The target is the YubB ferredoxin-like domain-containing protein from Sulfobacillus.

Target sequence: MPNWCTNTLTITGPSSLVSQWAQTMQGSSVSWPDAGDADVVPAVLPLCFHRGVPIPADIVRQGFSPAGYDWCRRHWGTKWEPREFAENVPEVSVQPDGSATAFYRFDTAWSPPLAWLHTVAAHWPALTFALEYEEPDNAVSGDALWRDGQCVRRMAF

Starting nanobody, numbered sequentially along the chain: QVQLQESGGGLVQAGGSLRLSCAASAALSSFKLVGWYRQAPGKERAAAAAANSRGRTDAADSVKGRFTISRDNAKNTVYLQMNSLKPEDTAVYYCAAGNGGLLRMDYWGQGTQVTVSS

Folding the sequences together gives this model.
């Protein structure tokens, strides 16, 4: 079992764009040929890293160990898709000014998905992304903020 | 209900030092994070320095090496030591504490003005 990193991700921006974001990032991930689950239908995830930063087909064909593992760690910053979602994610609130906030809470293996967010935030510059994360077994925590496609604040403890 | 009260603000010459204090009505150890935020005129409020419950600290790049957050558990007080002050450090400084994260602090003080003259 990995040490689980708990993540709170908040996406803020124009309501229609926040909705488009949430719809775009919902989906199913890949099935790894070396996992022995070829008959299992992948679950639809409310937030799917493969939807935002797709695993190349040739990496999927090579399998998770070691190709998929190495690729996900480099491009997502963590080896697996998000797990243990809070109920009713995303939780969306709409503000009187026409902006909206989508809220996600999920776990990642060992580390937060900082690499994934760097790539995704660059493709959605009109959205603000805020990540708060904690991995208590190694006393690691931090926060990061992306605005205008760039990481503008980062604290790590 | 937790109350936070800042003190120690004022006018200081560029290059000078100032220490802000924040007294809490509840044990600061009961929060995952305590921190100091600042808001300059026309700008958003942003974190300047923070400490977690294990005593690890970090500071914004613009103040790293100059600002140090600390706490005194006996006095239930958190401090911000500000050295080598610059005119751009002029802002209202707020103490905050919470269990969410730097972007979702639960309790805020009323603020104390720091003005750095050239």
């Amino acid at each position: 079992m990995p040490n689980w990193c708990t993540n709170t991700l908040t996406i803020t921006g124009p309501s229609s764009l926040v909705s488009q974001w949430a719809q775009t990032m919902q989906g199913s991930s890949v099935s790894w040929p070396d996992a022995g689950d070829a008959d299992v239908v992948p679950a639809v995830l409310p937030l799917c890293f493969h939807r935002g930063v797709p695993i190349p087909a040739d990496i999927v064909r090579q399998g998770f160990s070691p190709a998929g593992y190495d690729w996900c760690r480099r491009h997502w910053g963590t080896k697996w898709e998000p797990r243990e979602f809070a109920e009713n994610v995303p939780e969306v609130s709409v503000q009187p000014d026409g902006s909206a906030t989508a809220f996600y809470r999920f776990d990642t293996a060992w580390s937060p998905p900082l690499a994934w967010l760097h790539t995704v935030a660059a493709h959605w510059p009109a959205l603000t992304f805020a990540l708060e994360y904690e991995e208590p077994d190694n006393a690691v925590s931090g926060d990061a903020l992306w605005r205008d496609g760039q990481c503008v604040r980062r604290m790590a403890f | 209900q937790v109350q936070l009260q800042e003190s120690g603000g004022g006018l200081v010459q560029a290059g000078g030092s100032l220490r802000l204090s924040c007294a809490a009505s509840a044990a600061l150890s009961s929060f995952k994070l305590v921190g100091w935020y600042r808001q300059a005129p026309g700008k958003e409020r942003a974190a300047a320095a923070a400490a977690n419950s294990r005593g690890r600290t970090d500071a914004a790049d613009s103040v790293k090496g100059r600002f140090t957050i600390s706490r005194d558990n006996a006095k239930n007080t958190v401090y911000l030591q500000m050295n080598s002050l610059k005119p751009e450090d002029t802002a209202v400084y707020y103490c905050a504490a919470g269990n969410g994260g730097l972007l979702r602090m639960d309790y805020w003080g009323q603020g104390t003005q720091v003005t750095v003259s050239s």

Every structure and every effect on binding described here comes from computation, not from experiment.

Round 1: what does N52V do in the nanobody's CDR2?

Result: It is predicted to diminish binding. Valine replaces a hydrogen-bonding amide with a branched hydrocarbon. Neither this variant nor the starting design can be placed reliably on the target, so no contact explains the loss. The start remains the reference, the best design so far, on which each new mutation is made.

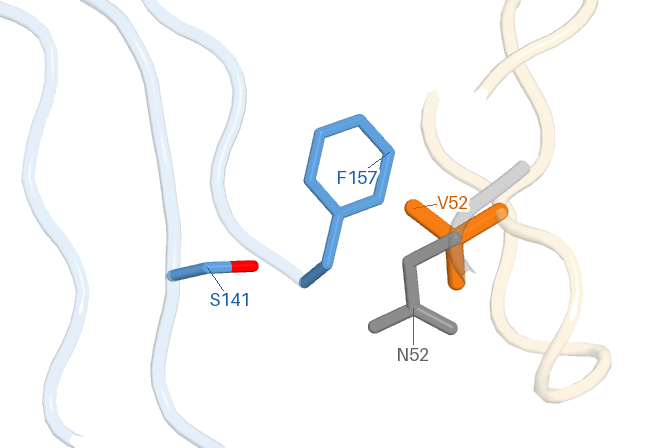
N52V near target S141 and F157, with the old side chain in gray, the new one in orange and target residues in blue. Throughout, dashed lines are the polar contacts of just the one model drawn; the text follows the consensus of the predictions, so the two can differ.

Round 2: how does R56Y, also in CDR2, fare?

Result: The variant is a poorer predicted binder. A flexible, positive side chain becomes a neutral ring, but with the binding mode still uncertain, we can't tell whether charge or shape matters. R56 stays.

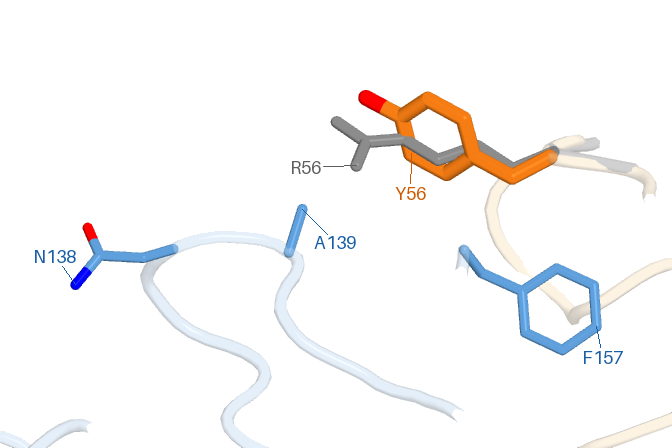
R56Y with target N138, A139 and F157.

Round 3: what about L33A in CDR1 together with G101T in CDR3?

Result: The pair is expected to hurt. One mutation trims a hydrophobic side chain, and the other adds a branched one where glycine had none. There is no trustworthy complex to inspect, and either could be responsible. Neither is kept.

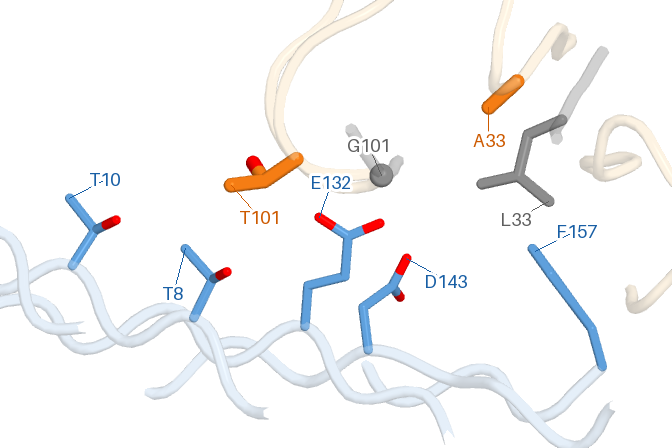
L33A and G101T with target T8, T10, E132, D143 and F157.

Round 4: does R104K in CDR3 make a difference?

Result: It is predicted to be harmless, but no real help. Lysine preserves the positive charge, which may be why so little changes, though the docking remains unresolved. The reference keeps R104.

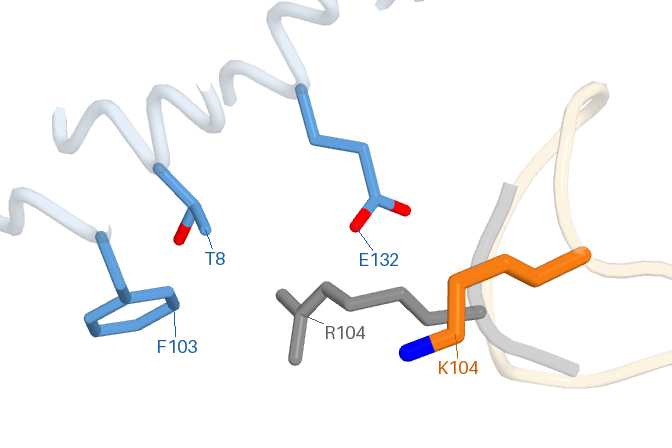
R104K with target T8, F103 and E132.

Round 5: how does N52D in CDR2 compare?

Result: The predicted effect is negative. Aspartate has nearly the shape of asparagine, but is charged and lacks its hydrogen-bond donor. Since valine also did worse, the neutral amide may matter, although there is no reliable structure to confirm it. N52 stays.

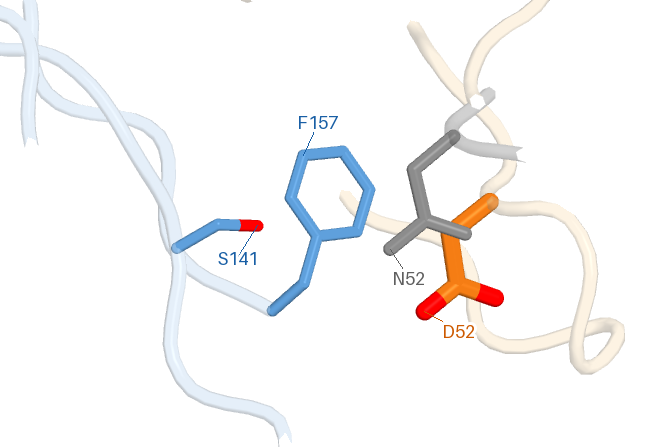
N52D with target S141 and F157.

Round 6: what happens with S53Y and R54V, side by side in CDR2?

Result: The double mutant is a better predicted binder. It also settles into a well-defined position on the target. V54 rests against target A139, while Y53 only grazes P136 and A139. A small hydrophobic side chain plausibly suits alanine's methyl group better than a long, charged arginine does, but these modest contacts hardly explain the whole change, and neither mutation can be credited alone. Both enter the new reference.

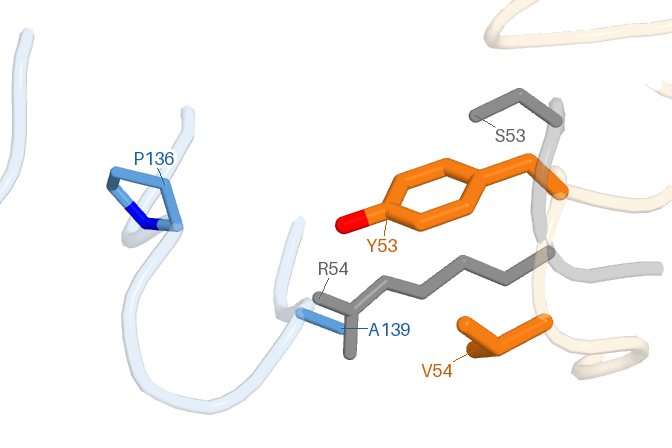
S53Y and R54V with target P136 and A139.

Round 7: what does L102N do in CDR3?

Result: It is predicted to diminish binding sharply. In the reference, L102 packs against target D143, M155 and F157, and its backbone hydrogen-bonds to D143. With asparagine, the model no longer finds a dependable binding mode. Asparagine could make the same backbone bond, so the likely problem is a polar amide where methionine and phenylalanine favor a hydrophobic partner. L102 is retained.

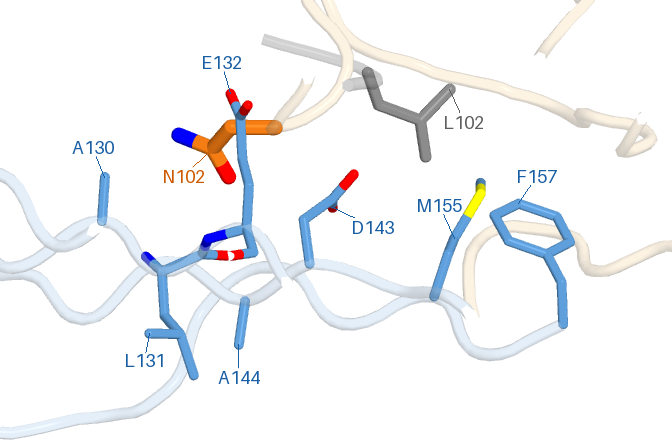
L102N, laid onto the reference pose, with target A130, E132, D143, M155 and F157.

Round 8: how does D58T in CDR2 fare?

Result: This mutation is expected to hurt. D58 lies against target M155 and F157 and hydrogen-bonds to the backbone of A156, and threonine preserves all of that. Elsewhere, the salt bridge from framework residue E44 to target R153 disappears. That loss may contribute, or a neutral hydroxyl may be a weaker backbone partner than a carboxylate. D58 stays.

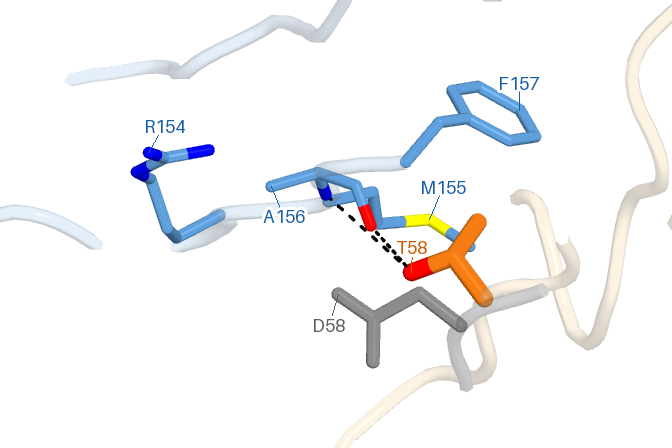
D58T with target R154, M155, A156 and F157.

Round 9: what is the effect of L103D in CDR3?

Result: It is predicted to boost binding. The leucine only brushed target A130, E132 and D143, whereas the aspartate forms a salt bridge with target R153. The neighboring L102 now packs against R153 too.

There are costs. D103 sits near the like-charged target D143, and the binder loses the bridge from E44 to R153, the packing of A47 on M155 and the hydrogen bond from N52 to the A139 backbone. Giving an underused position a charged partner apparently outweighs them, and L103D joins the reference.

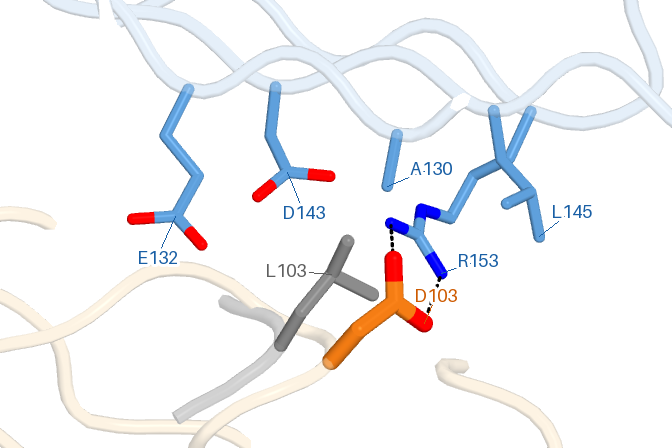
L103D with target A130, E132, D143, L145 and R153.

Round 10: what does L33R do in CDR1?

Result: The predicted effect is positive. Leucine packed against target F157. Arginine, with its long hydrocarbon stem, keeps that contact and adds a salt bridge to target D143. Meanwhile, binder D103 loses its unfavorable approach to D143 and settles against target A130 and L145. The arginine thus seems to pair with an acidic residue while easing a nearby repulsion. L33R is carried forward.

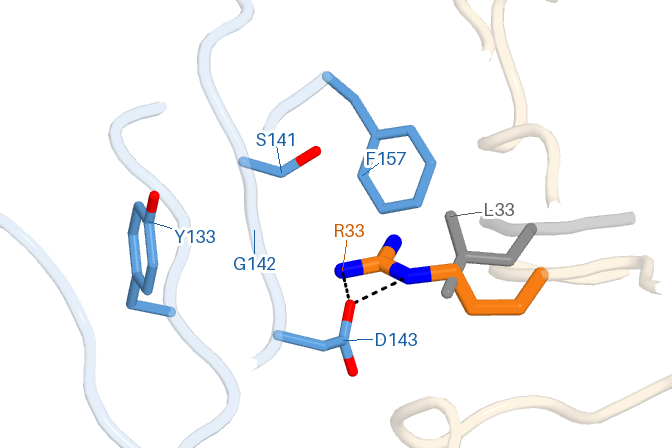
L33R with target Y133, S141, G142, D143 and F157.

Round 11: how does D58S in CDR2 compare with this reference?

Result: The variant is a poorer predicted binder. Serine keeps the packing on target M155 and F157 and the hydrogen bond to the A156 backbone, and binder A47 even regains its contact with M155. The contacts alone don't explain the decline. As with threonine, a hydroxyl may be an imperfect substitute for the carboxylate, and D58 remains.

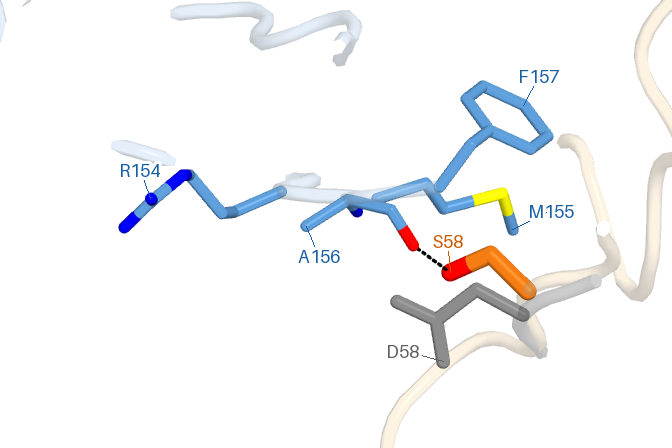
D58S with target R154, M155, A156 and F157.

Round 12: what about R104F in CDR3?

Result: It is predicted to be harmful. R104 forms a salt bridge with target E132, which phenylalanine gives up to lean on target T10. Binder R33 picks up a bridge to E132, but the backbone hydrogen bond from G101 to E132 is lost. Together with the tolerance of lysine in the starting design, this suggests that position 104 favors a positive charge. R104 is kept.

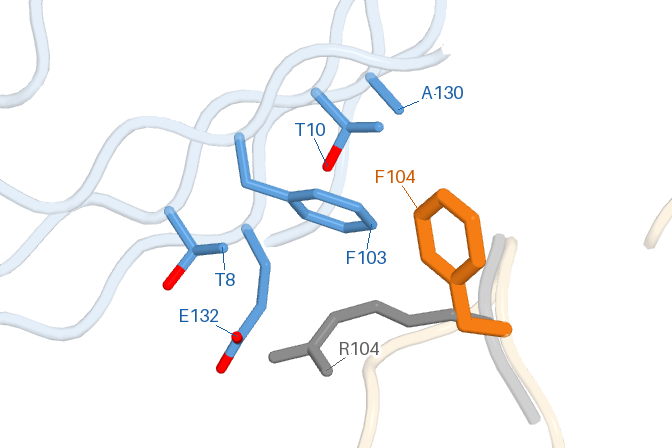
R104F with target T8, T10, F103, A130 and E132.

Round 13: what happens with D58V in CDR2?

Result: It is expected to hurt a great deal. Valine still packs on target M155 and F157, but its side chain cannot hydrogen-bond, and the link to the A156 backbone goes. Binder L102 also loses contact with target R153, while A47 gains one with M155. Valine is shaped much like threonine, which kept the bond and cost less, so the missing polar group is the likely cause. The reference is unchanged.

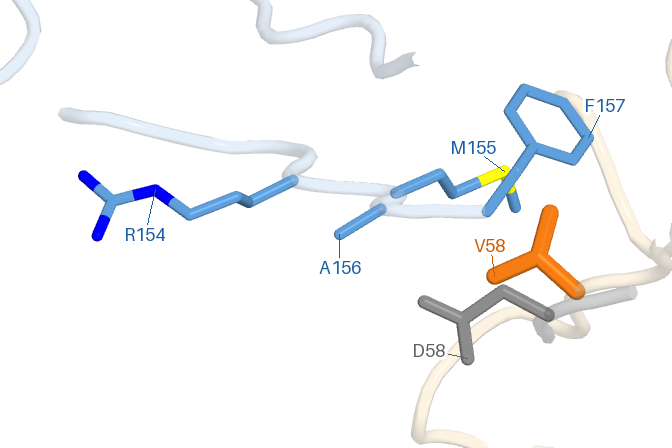
D58V with target R154, M155, A156 and F157.

Round 14: how does an aromatic ring, D58Y, fare at the same position?

Result: The variant is a far poorer predicted binder. Where aspartate fitted against target M155, A156 and F157, tyrosine leaves the nanobody without a credible placement. Its hydroxyl sits at the far end of a bulky ring, probably too far out to replace aspartate's short reach to the backbone. It is not adopted.

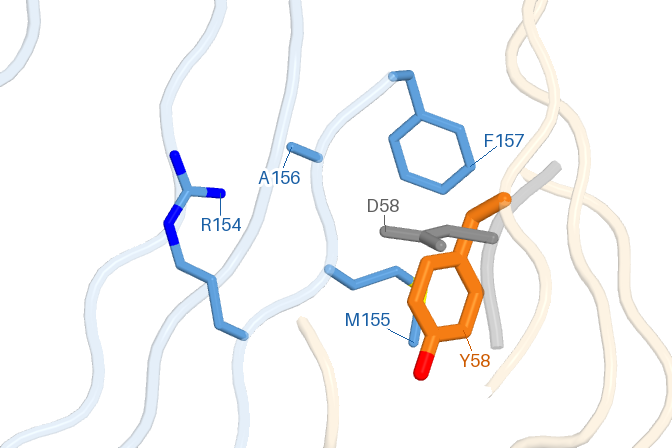
D58Y with target R154, M155, A156 and F157.

Round 15: and what does D58I do?

Result: The predicted effect is strongly negative. The binding mode again becomes uncertain. Isoleucine might look like a natural partner for target M155 and F157, but it is larger than valine and equally unable to hydrogen-bond to A156. The series suggests that position 58 needs a short polar side chain more than extra hydrophobic surface. Aspartate stays.

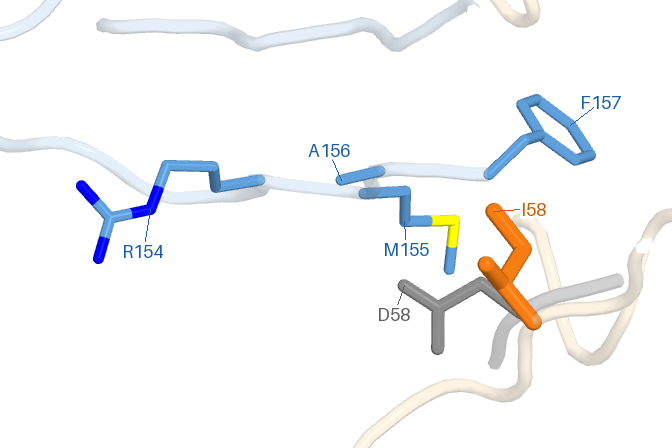
D58I with target R154, M155, A156 and F157.

Round 16: what comes of combining R33L in CDR1 with G101K in CDR3?

Result: The combination is predicted to be very harmful. No reliable complex emerges. R33L removes the arginine that bridges to target D143, and G101K puts a long side chain on a residue whose backbone hydrogen-bonds to target E132. Both may contribute to the decline. However, the round 9 design had L33 and docked well, and this variant differs from it only by G101K, which implicates the lysine in the loss of a defined pose. Neither is kept.

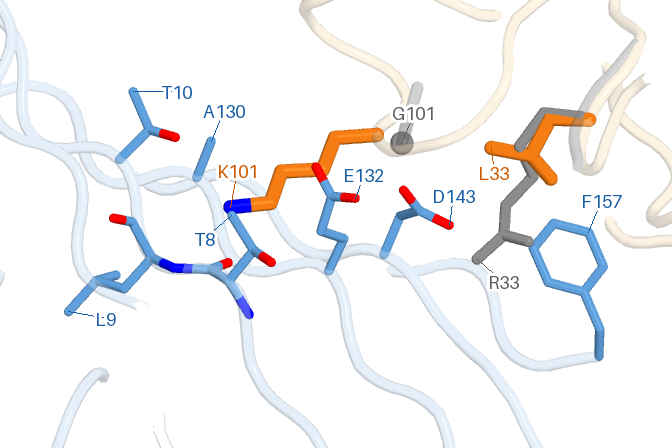
R33L and G101K, laid onto the reference pose, with target T8, T10, E132, D143 and F157.

Round 17: what does G101R do on its own?

Result: It is predicted to diminish binding severely. A positive charge near target E132 and D143 sounds attractive, yet the model can no longer place the nanobody with confidence. G101 meets E132 through its backbone, and that close approach may leave no room for a side chain, or may need a loop shape that favors glycine. Either would fit the threonine and lysine variants too. G101 remains.

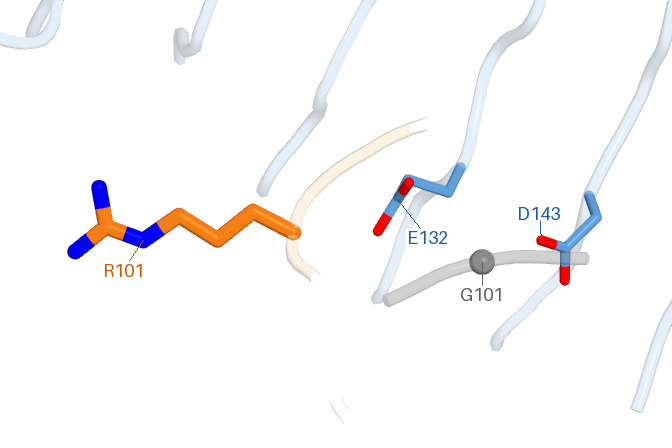
G101R, laid onto the reference pose, with target E132 and D143.

Round 18: how does D103I in CDR3 fare?

Result: It is a much poorer predicted binder. Isoleucine still touches target A130 but gives up the packing on L145 and the salt bridge to R153. Binder L102 also loses R153, gaining F157 instead. Leucine and isoleucine have now both fallen short of aspartate, which points to the charge pairing as what counts here. D103 stays.

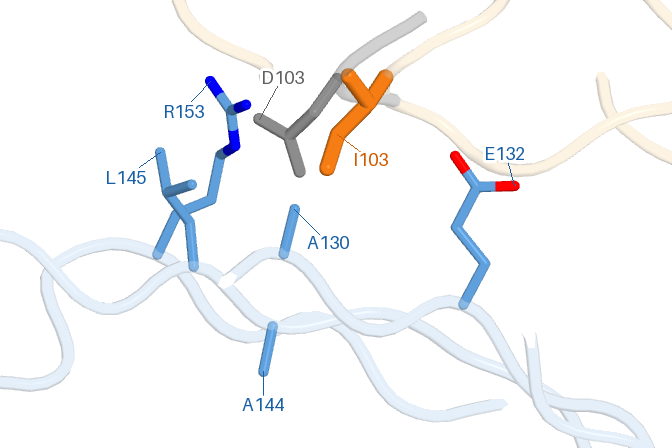
D103I with target A130, E132, A144, L145 and R153.

The best design overall is the reference from round 10, carrying L33R, S53Y, R54V and L103D. It is a far better predicted binder than the start, with a confidently modelled interface.

Its sequence: QVQLQESGGGLVQAGGSLRLSCAASAALSSFKRVGWYRQAPGKERAAAAAANYVGRTDAADSVKGRFTISRDNAKNTVYLQMNSLKPEDTAVYYCAAGNGGLDRMDYWGQGTQVTVSS

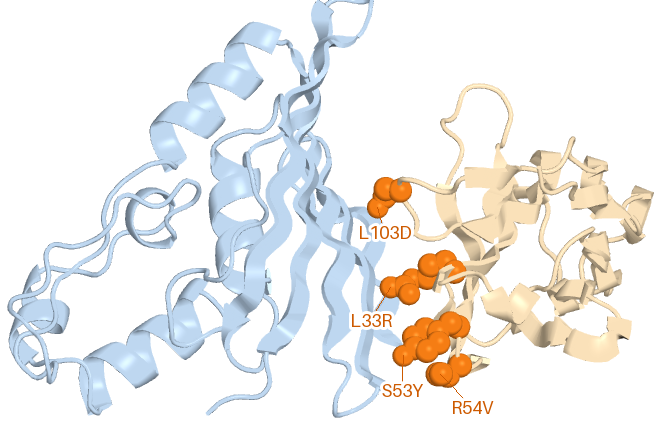
The whole final complex, with the target in pale blue, the binder in pale orange and side chains that differ from the start as orange spheres.

So what does this target want? The predictions favor a binder that covers the hydrophobic M155 and F157 on its strands and complements the charges around them. Binder L102 supplies a hydrophobic side chain against M155 and a backbone bond to D143, while R33, A50, N52, R56 and D58 gather around F157. For charge, the predictions favor arginine at binder position 33 for target D143, aspartate at 103 for R153, and a positive residue at 104 for E132. Binder K32 and E44 also pair with target E134 and R147, though neither was varied.

They also favor aspartate at 58 for the A156 backbone, glycine at 101 for a close approach to E132, and the original N52 and R56, which in the final model hydrogen-bond to target S141 and to the A139 and F157 backbones, respectively. Y53 and V54 are favored as a pair, though neither is a prominent contact in the final model. The changes to avoid, on these predictions, are hydrophobic or bulky residues at 58, added side chains at 101, a polar amide at 102, and trading the charges at 103 and 104 for hydrophobic packing.